Side-chain swaps in a nanobody against a bacterial Hpt domain-containing protein

The target was a bacterial Hpt domain-containing protein: MTVNDLKTYGANTEEGLRRCMNNESFYLRLVKMIPGDANFPKLYDAVENGDLDIAFEAAHALKGSAGNLSLTPIFAPISEITEILRARTQTDYSALINQIREARDELAHICEE

The starting nanobody, numbered sequentially along its chain, was: DVQLVESGGGLVQAGGSLRLSCAASGFTFGSNIMYWGRQAPGKGREWVSGIAPGLDYTYYASSVKGRFTISRDNAKNTLYLQMNNLKPEDTALYYCATDIQTGDSPGGYTEYWGQGTQVTVSS

In silico complex, binder last:
Amino acid sequence: MTVNDLKTYGANTEEGLRRCMNNESFYLRLVKMIPGDANFPKLYDAVENGDLDIAFEAAHALKGSAGNLSLTPIFAPISEITEILRARTQTDYSALINQIREARDELAHICEE
Amino acid sequence: DVQLVESGGGLVQAGGSLRLSCAASGFTFGSNIMYWGRQAPGKGREWVSGIAPGLDYTYYASSVKGRFTISRDNAKNTLYLQMNNLKPEDTALYYCATDIQTGDSPGGYTEYWGQGTQVTVSS
């Protein structure tokens, strides 16, 4: 996995590197940890079960992690679902969950290479 | 309001040790990457070390690796830098810093720096 792979994925790698002291190996190390974050399955399960308090907590944590590393494909939909969950709005979350899952799965594939 | 207050600097002989502290307030300390930087006389500011939230992965500039240790205590909102085997070239004003999200977009971060604490290493 390279910084250019992440740029093609849609990450704002200039901002992410800046927050990692322009150190490429530190940035890539932190990015590799994101797909395995337990808050992804926690979010998916909580939304499926209607546990909106748990879903909000998981989404809020993922927003912080993705934002620190400027992982826009995850950060954008995570930010949206976090605000809807903040209000505990009862709605169909499936479109946002699918977008988040796809962005996480694509990043996981990139990190394995 | 965001505040970062460094302390623990001073005059020390080469080979000595110092422990710097940075008291932080006005943001969620445990969720941010925290940094130490320094500025030596007549030189630009450089990064010394960083620590990531979560598993506390660390970064060190090559000039300090093996001699300096960054750590933090989230319960006390305090960042530390243990500096061992100090050299005259470590003489600098040491700053703690962080990047805080002020909006929902990835570009909505604002950099904050403390006032710094002076470290002077004599031979």

Nothing was measured in a lab: the structures were predicted, and a computed score decided each outcome.

The first variant swapped Q to E at position 101 and P to S at position 106 in the binder's CDR3, where both old residues rested on target F75. It was inferior by the score to the starting design, which remained the incumbent. No reliable pose emerged. Possibly a charge and a small polar group made poor partners for the aromatic ring.

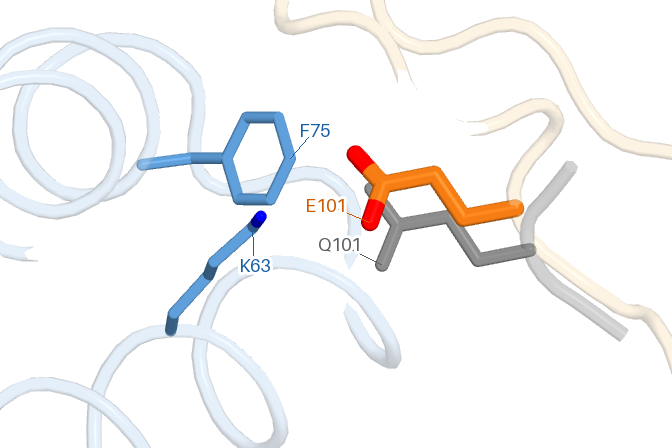
Q to E at position 101 near target K63 and F75, with the old side chain gray, the new one orange and target residues blue. In every panel, a dashed line is a polar contact in that particular model; some don't hold up in repeat predictions, and the text doesn't count them.

Next came Y to E at position 35 in CDR1 and D to E at position 99 in CDR3. Y35 lay against target R19 and M21 and hydrogen-bonded to the R19 backbone, while D99 formed salt bridges with target R18 and R19. Predicted binding diminished sharply, and the binder could not be placed with confidence. Extra negative charge near the arginines apparently could not make up for a lost ring, a longer acid, or both.

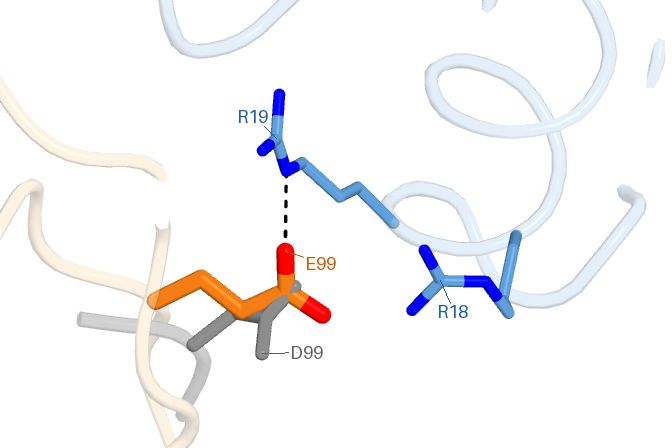
D to E at position 99, with target R18 and R19.

Two CDR3 swaps followed, P to D at position 106 and E to Q at position 111, replacing the proline on target F75 and a salt-bridge partner of target R18. This variant was superior by the score and became the incumbent. Neither new residue held a steady contact. Binder Q101 gained a hydrogen bond to target R19, binder Y109 shifted from target G67 to E15, and D99 lost its bridge to R18. These trades did not clearly explain the gain.

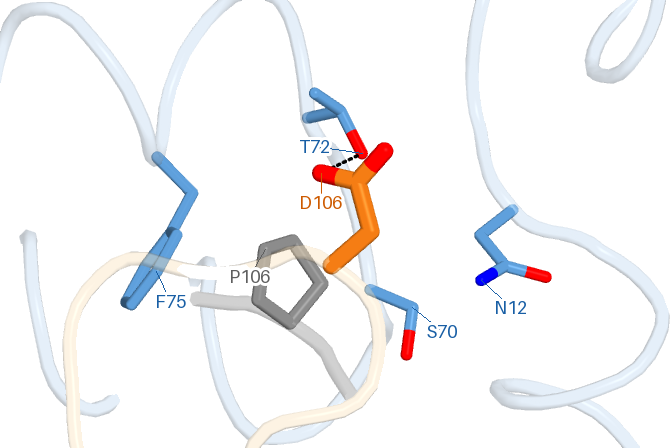
P to D at position 106, with target N12, S70, T72 and F75.

The swaps N to Y at position 32 in CDR1 and S to G at position 105 in CDR3 changed residues that only grazed target N68 and F75, respectively. They were predicted to boost binding, and both were kept. Their own contacts stayed faint, but binder D106 gained hydrogen bonds to target R19 and S70, and D99 recovered its bridge to R18, while the recent contacts of Q101 and Y109 disappeared. A flexible glycine may have let the loop settle, though the tyrosine could also have contributed.

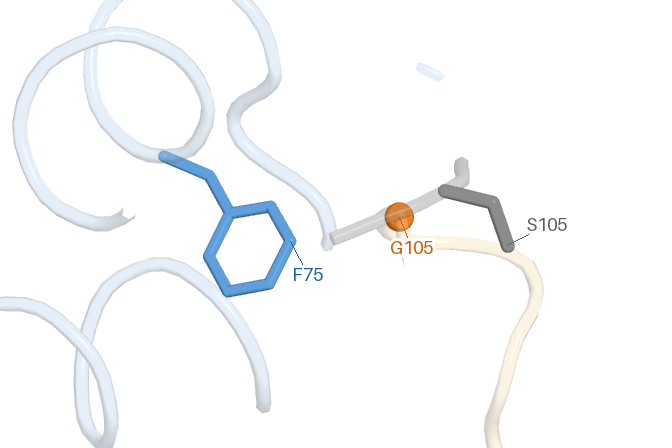
S to G at position 105, beside target F75.

Another variant combined Y to N at position 32, at the edge of target N68, with T to E at position 110, a CDR3 site without a steady partner. By the score it was far inferior. Direct contacts were unchanged, yet binder D106 lost its hold on target R19 and S70, suggesting an indirect effect on loop shape.

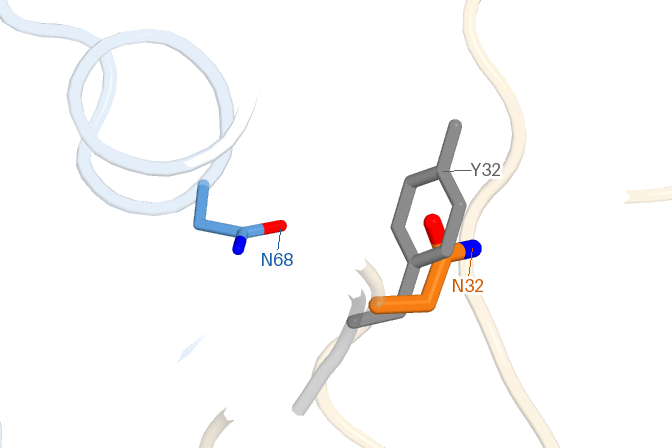
Y to N at position 32, beside target N68.

Within CDR3, G to N at position 107 was paired with Y to T at position 109. The glycine had brushed target E15 and R19, and the tyrosine had lain against R19 and G67. The pair was predicted to diminish binding greatly. T109 kept touching R19 and hydrogen-bonded to target R18 but left G67, and binder D99 and D106 both lost bonds to R19. The ring, the glycine's flexibility, or both probably helped organize the loop around that arginine.

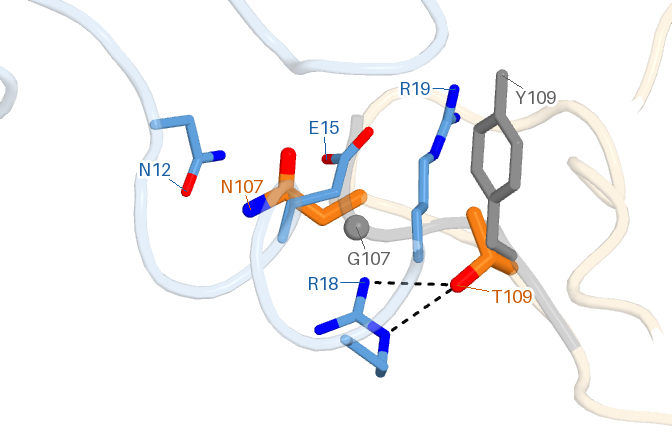
Y to T at position 109 and G to N at position 107, with target N12, E15, R18 and R19 and the old binder overlaid on the new pose.

Y to N at position 32 was then tried with P to A at position 53 in CDR2. Both old residues made only glancing contact with target N68. The result was inferior by the score. A53 had no lasting contact, binder D99 lost its bridge to target R19, and D106 lost its hydrogen bond to target S70. These peripheral positions may have mattered mainly by supporting their neighbors.

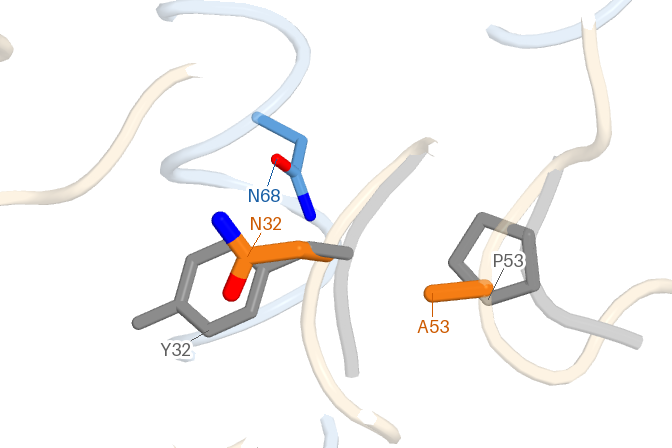
Y to N at position 32 and P to A at position 53, with target N68.

The next swaps were I to L at position 33, a CDR1 residue set against target N68, and Y to T at position 109, whose ring covered target R19 and G67. A large drop in predicted binding followed. L33 still met N68, while T109 touched target E15, R18 and R19. As in the earlier threonine variant, binder D99 and D106 lost bonds to R19, which cast suspicion on the missing ring without isolating it.

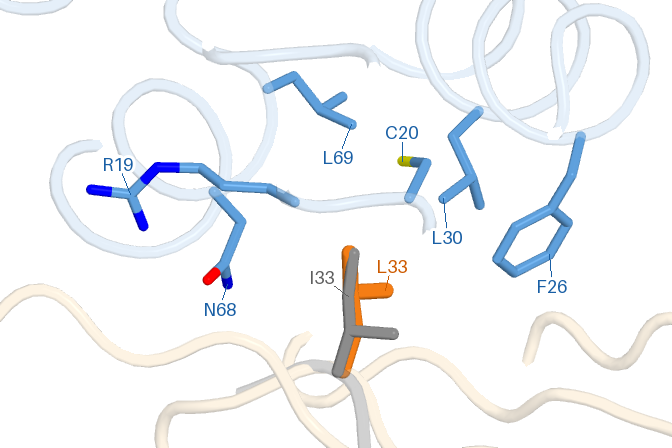
I to L at position 33, among target R19, C20, F26, L30, N68 and L69.

Y to E at position 35 was combined with Q to E at position 111, changing the tyrosine on target R19 and M21 and a glutamine that just reached target R18. This proved far inferior by the score. E35 left R19 for target C20, M21 and F26, bonding to the M21 backbone, and binder Y57 and Y59 lost part of their packing. A carboxylate in this largely nonpolar patch was probably costly.

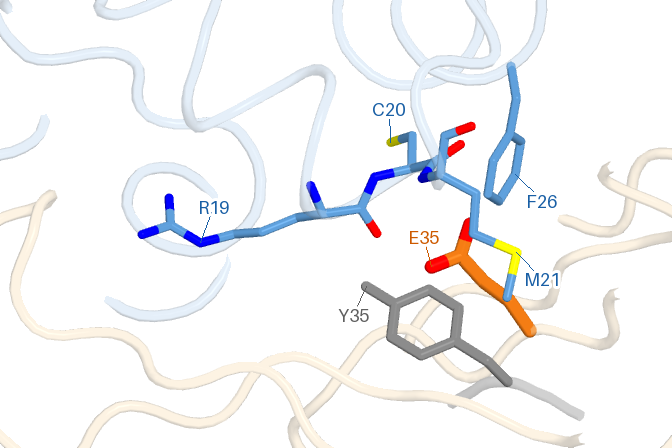
Y to E at position 35, with target R19, C20, M21 and F26.

Then came Q to R at position 101 and D to P at position 106. Q101 skimmed target K63 and F75, whereas D106 hydrogen-bonded to target R19, S70 and T72 and leaned on F75. Binding was predicted to diminish. R101 lay against F75 but brought its positive charge near K63, and P106 merely grazed target E15. Charge repulsion and the lost hydrogen bonds were both plausible causes.

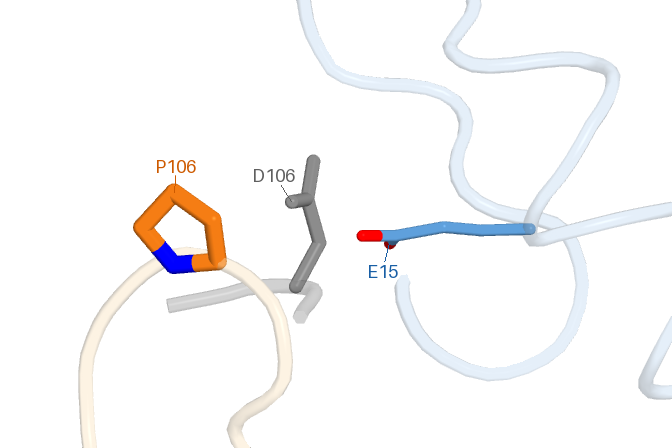
D to P at position 106, with target E15 and the old binder overlaid on the new pose.

In CDR1, S to T at position 31 accompanied I to S at position 33. Both old residues engaged target N68, S31 through a backbone hydrogen bond and I33 through packing. The variant was greatly inferior by the score and gave no trustworthy pose. Serine may have left a hydrophobic space unfilled, but there were no contacts to confirm this.

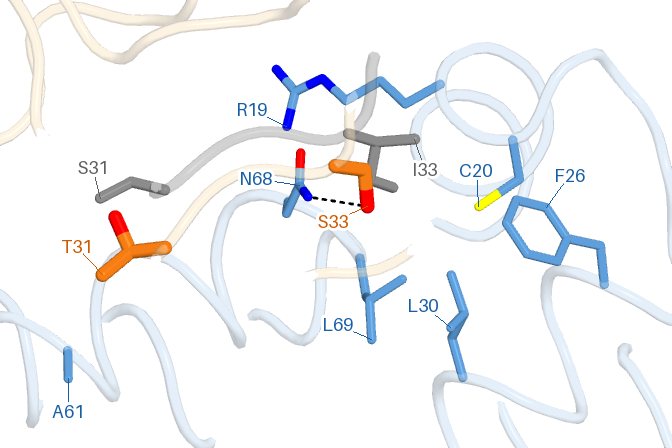
I to S at position 33 and S to T at position 31, with target residues including F26, L30 and N68.

A further variant made the swaps Y to F at position 35 and D to Y at position 56. Y35 had bonded to the target's R19 backbone, and D56, in CDR2, had lightly touched target M33. Predicted binding diminished steeply. F35 met target F26 instead of R19 and M21, Y56 found no steady partner, and binder D106 loosened from target S70 and T72. The hydroxyl of Y35 likely anchored its ring, although the second swap could have shared the blame.

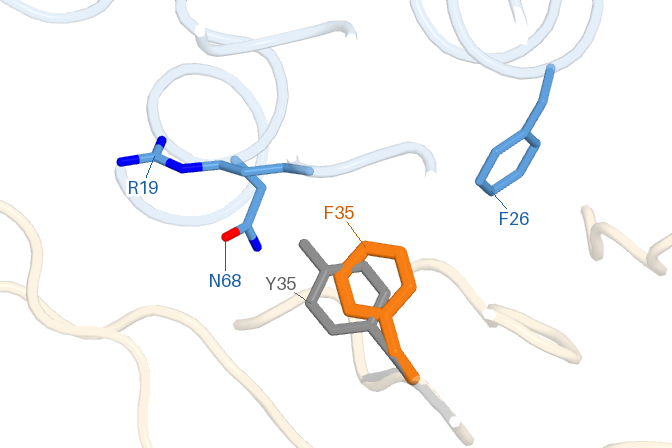
Y to F at position 35, with target R19, F26 and N68 and the old binder overlaid on the new pose.

Two tyrosines changed together, Y to L at position 57 in CDR2 and Y to W at position 109. The former had rested on target R29, L30 and M33, the latter on R19 and G67. The score rated this variant inferior. L57 no longer reached R29, and although W109 kept both partners, binder D106 came away from target R19 and S70. Leucine may have been too short, or tryptophan bulky enough to shift the loop.

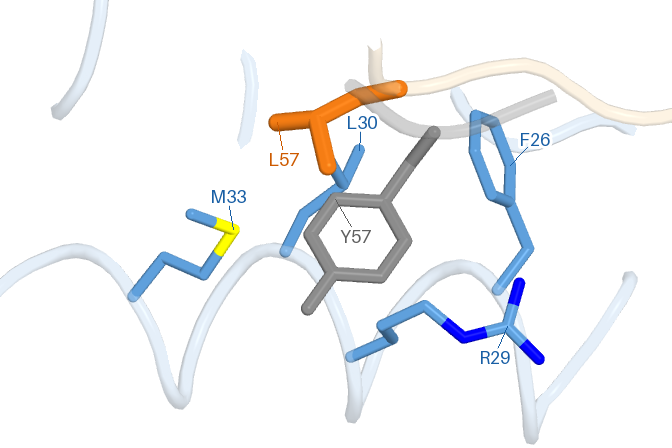
Y to L at position 57, with target F26, R29, L30 and M33.

I to V at position 33, against target N68, was tested with D to Y at position 56, on the fringe of target M33. Together they were predicted to diminish binding strongly. V33 kept N68 and added target F26, and Y56 brushed target D37 and N39. Binder A52 lost target L30, and D99 and D106 each lost a bond. Either swap might have nudged the binder out of its earlier fit.

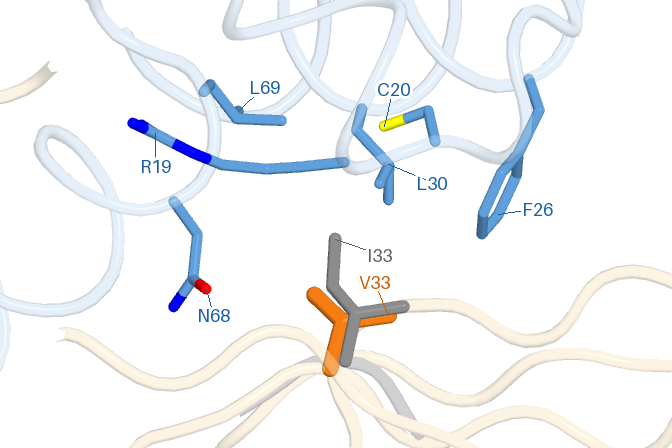
I to V at position 33, among target R19, C20, F26, L30, N68 and L69.

The swaps S to R at position 31 and Y to N at position 32 altered two neighbors of target N68, one hydrogen-bonded to it and one scarcely in contact. The outcome was far inferior by the score. R31 preserved the backbone bond, which needs no particular side chain, but binder D106 slipped from target S70 and T72. The local contacts did not explain so large a loss.

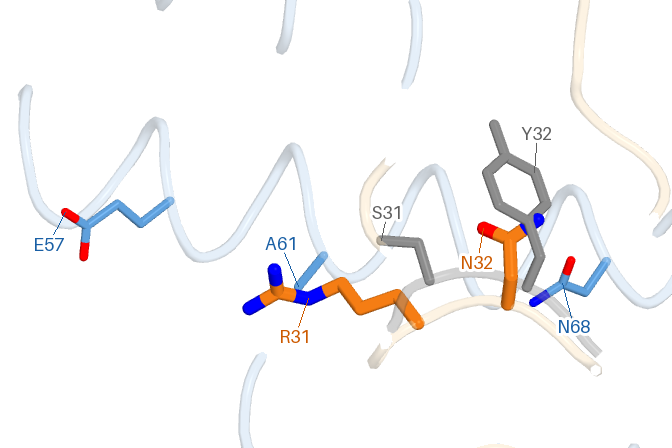
S to R at position 31 and Y to N at position 32, with target E57, A61 and N68.

Next were L to P at position 55 in CDR2 and G to S at position 107. L55 had touched target M33 in the starting design but by now had no steady contact, and G107 grazed target E15 and R19. The pair was predicted to boost binding and was carried forward. S107 settled against E15, and while P55 had no partner, binder T58 gained a backbone hydrogen bond to target R29. Proline may have stiffened CDR2 usefully, or serine may have filled a small gap.

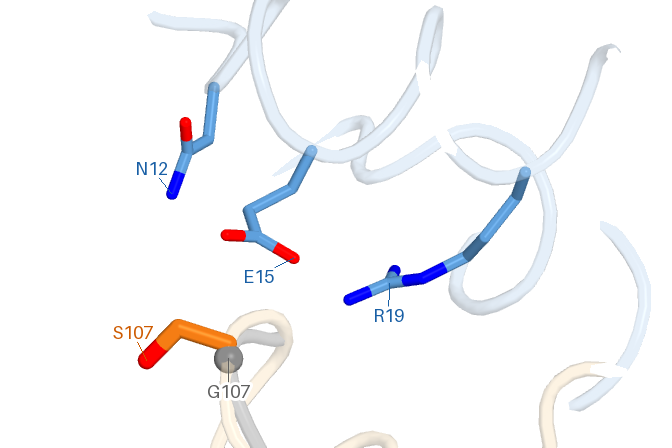
G to S at position 107, with target N12, E15 and R19.

On this incumbent, Y to L at position 32 and Y to V at position 109 replaced one ring skirting target N68 and another lying on target R19 and G67. Predicted binding was greatly diminished. L32 remained peripheral, V109 only brushed target E15 and R19, and binder D99 and D106 lost bonds to R19. Valine, like threonine, seemed too small to support that arginine.

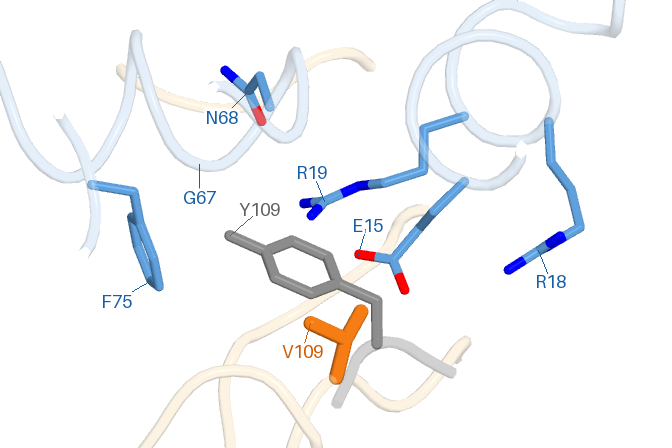
Y to V at position 109, with target residues including E15, R19 and G67.

G to R at position 54 in CDR2 and D to T at position 104 in CDR3 changed two residues with no lasting target contact. The variant was about level by the score, so the incumbent stayed. Neither new side chain engaged the target, which probably explained why the changes in size and charge were tolerated.

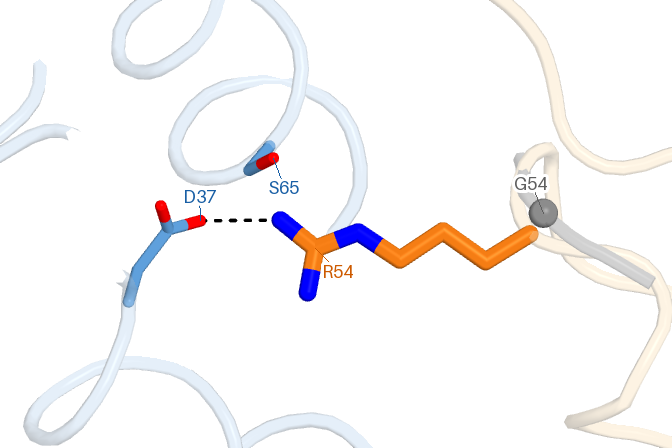
G to R at position 54, with target D37 and S65.

D to T at position 99 came with Q to K at position 111. D99 had bridged target R18 and R19, and Q111 had faint contact with R18. By the score, the variant was far inferior. T99 still touched R19 but could form no salt bridge, K111 had no steady partner, and binder D106 and S107 lost packing. Removing an acid and adding a base near two arginines likely spoiled the charge match.

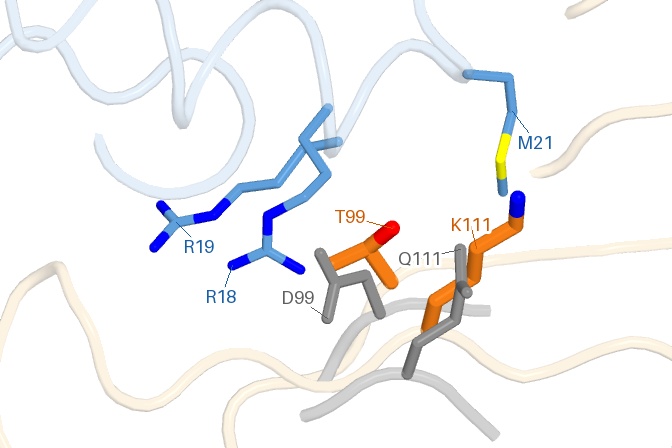
D to T at position 99 and Q to K at position 111, with target R18, R19 and M21.

The best design overall carried Y32, P55, G105, D106, S107 and Q111. It was far superior to the start by the score, with a moderately confident predicted interface. Its sequence was: DVQLVESGGGLVQAGGSLRLSCAASGFTFGSYIMYWGRQAPGKGREWVSGIAPGPDYTYYASSVKGRFTISRDNAKNTLYLQMNNLKPEDTALYYCATDIQTGDGDSGYTQYWGQGTQVTVSS

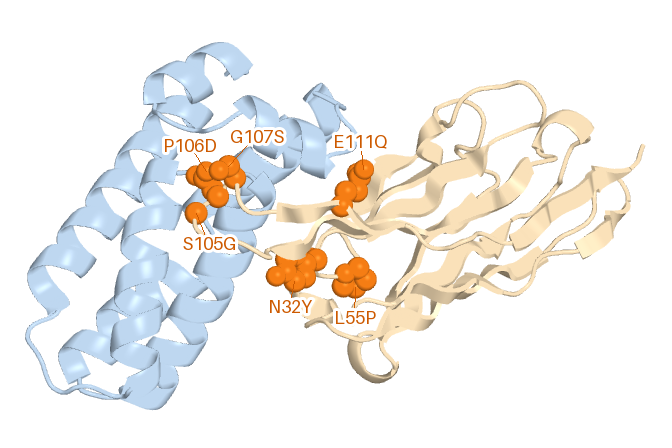
The whole final complex, with the target pale blue, the binder pale orange and side chains that differ from the start as orange spheres.

The predictions favored a binder built around target R19, with aspartate at position 99 bridging it and R18, tyrosine at 35 bonding to its backbone, and tyrosine at 109 lying against it and G67. They also favored aspartate at 106, contacting target R19, S70, T72 and F75, flanked by a glycine at 105 and a small serine at 107 that met target E15. Elsewhere, binder S31 and I33 held target N68, while the aromatic W47, Y57 and Y59 and the small A52 covered the hydrophobic patch of target M21, F26, L30 and M33. Tyrosine at 32 was preferred despite its faint contact.

Because swaps came in pairs, each single-position preference remained an inference. The predictions disfavored variants that replaced I33 or Y35, even conservatively, shrank Y109, altered D99, or put positive charge near target K63 or R18. Many of the inferior variants also disturbed binder D106 from a distance, so the favored designs were those that kept CDR3 seated as a whole.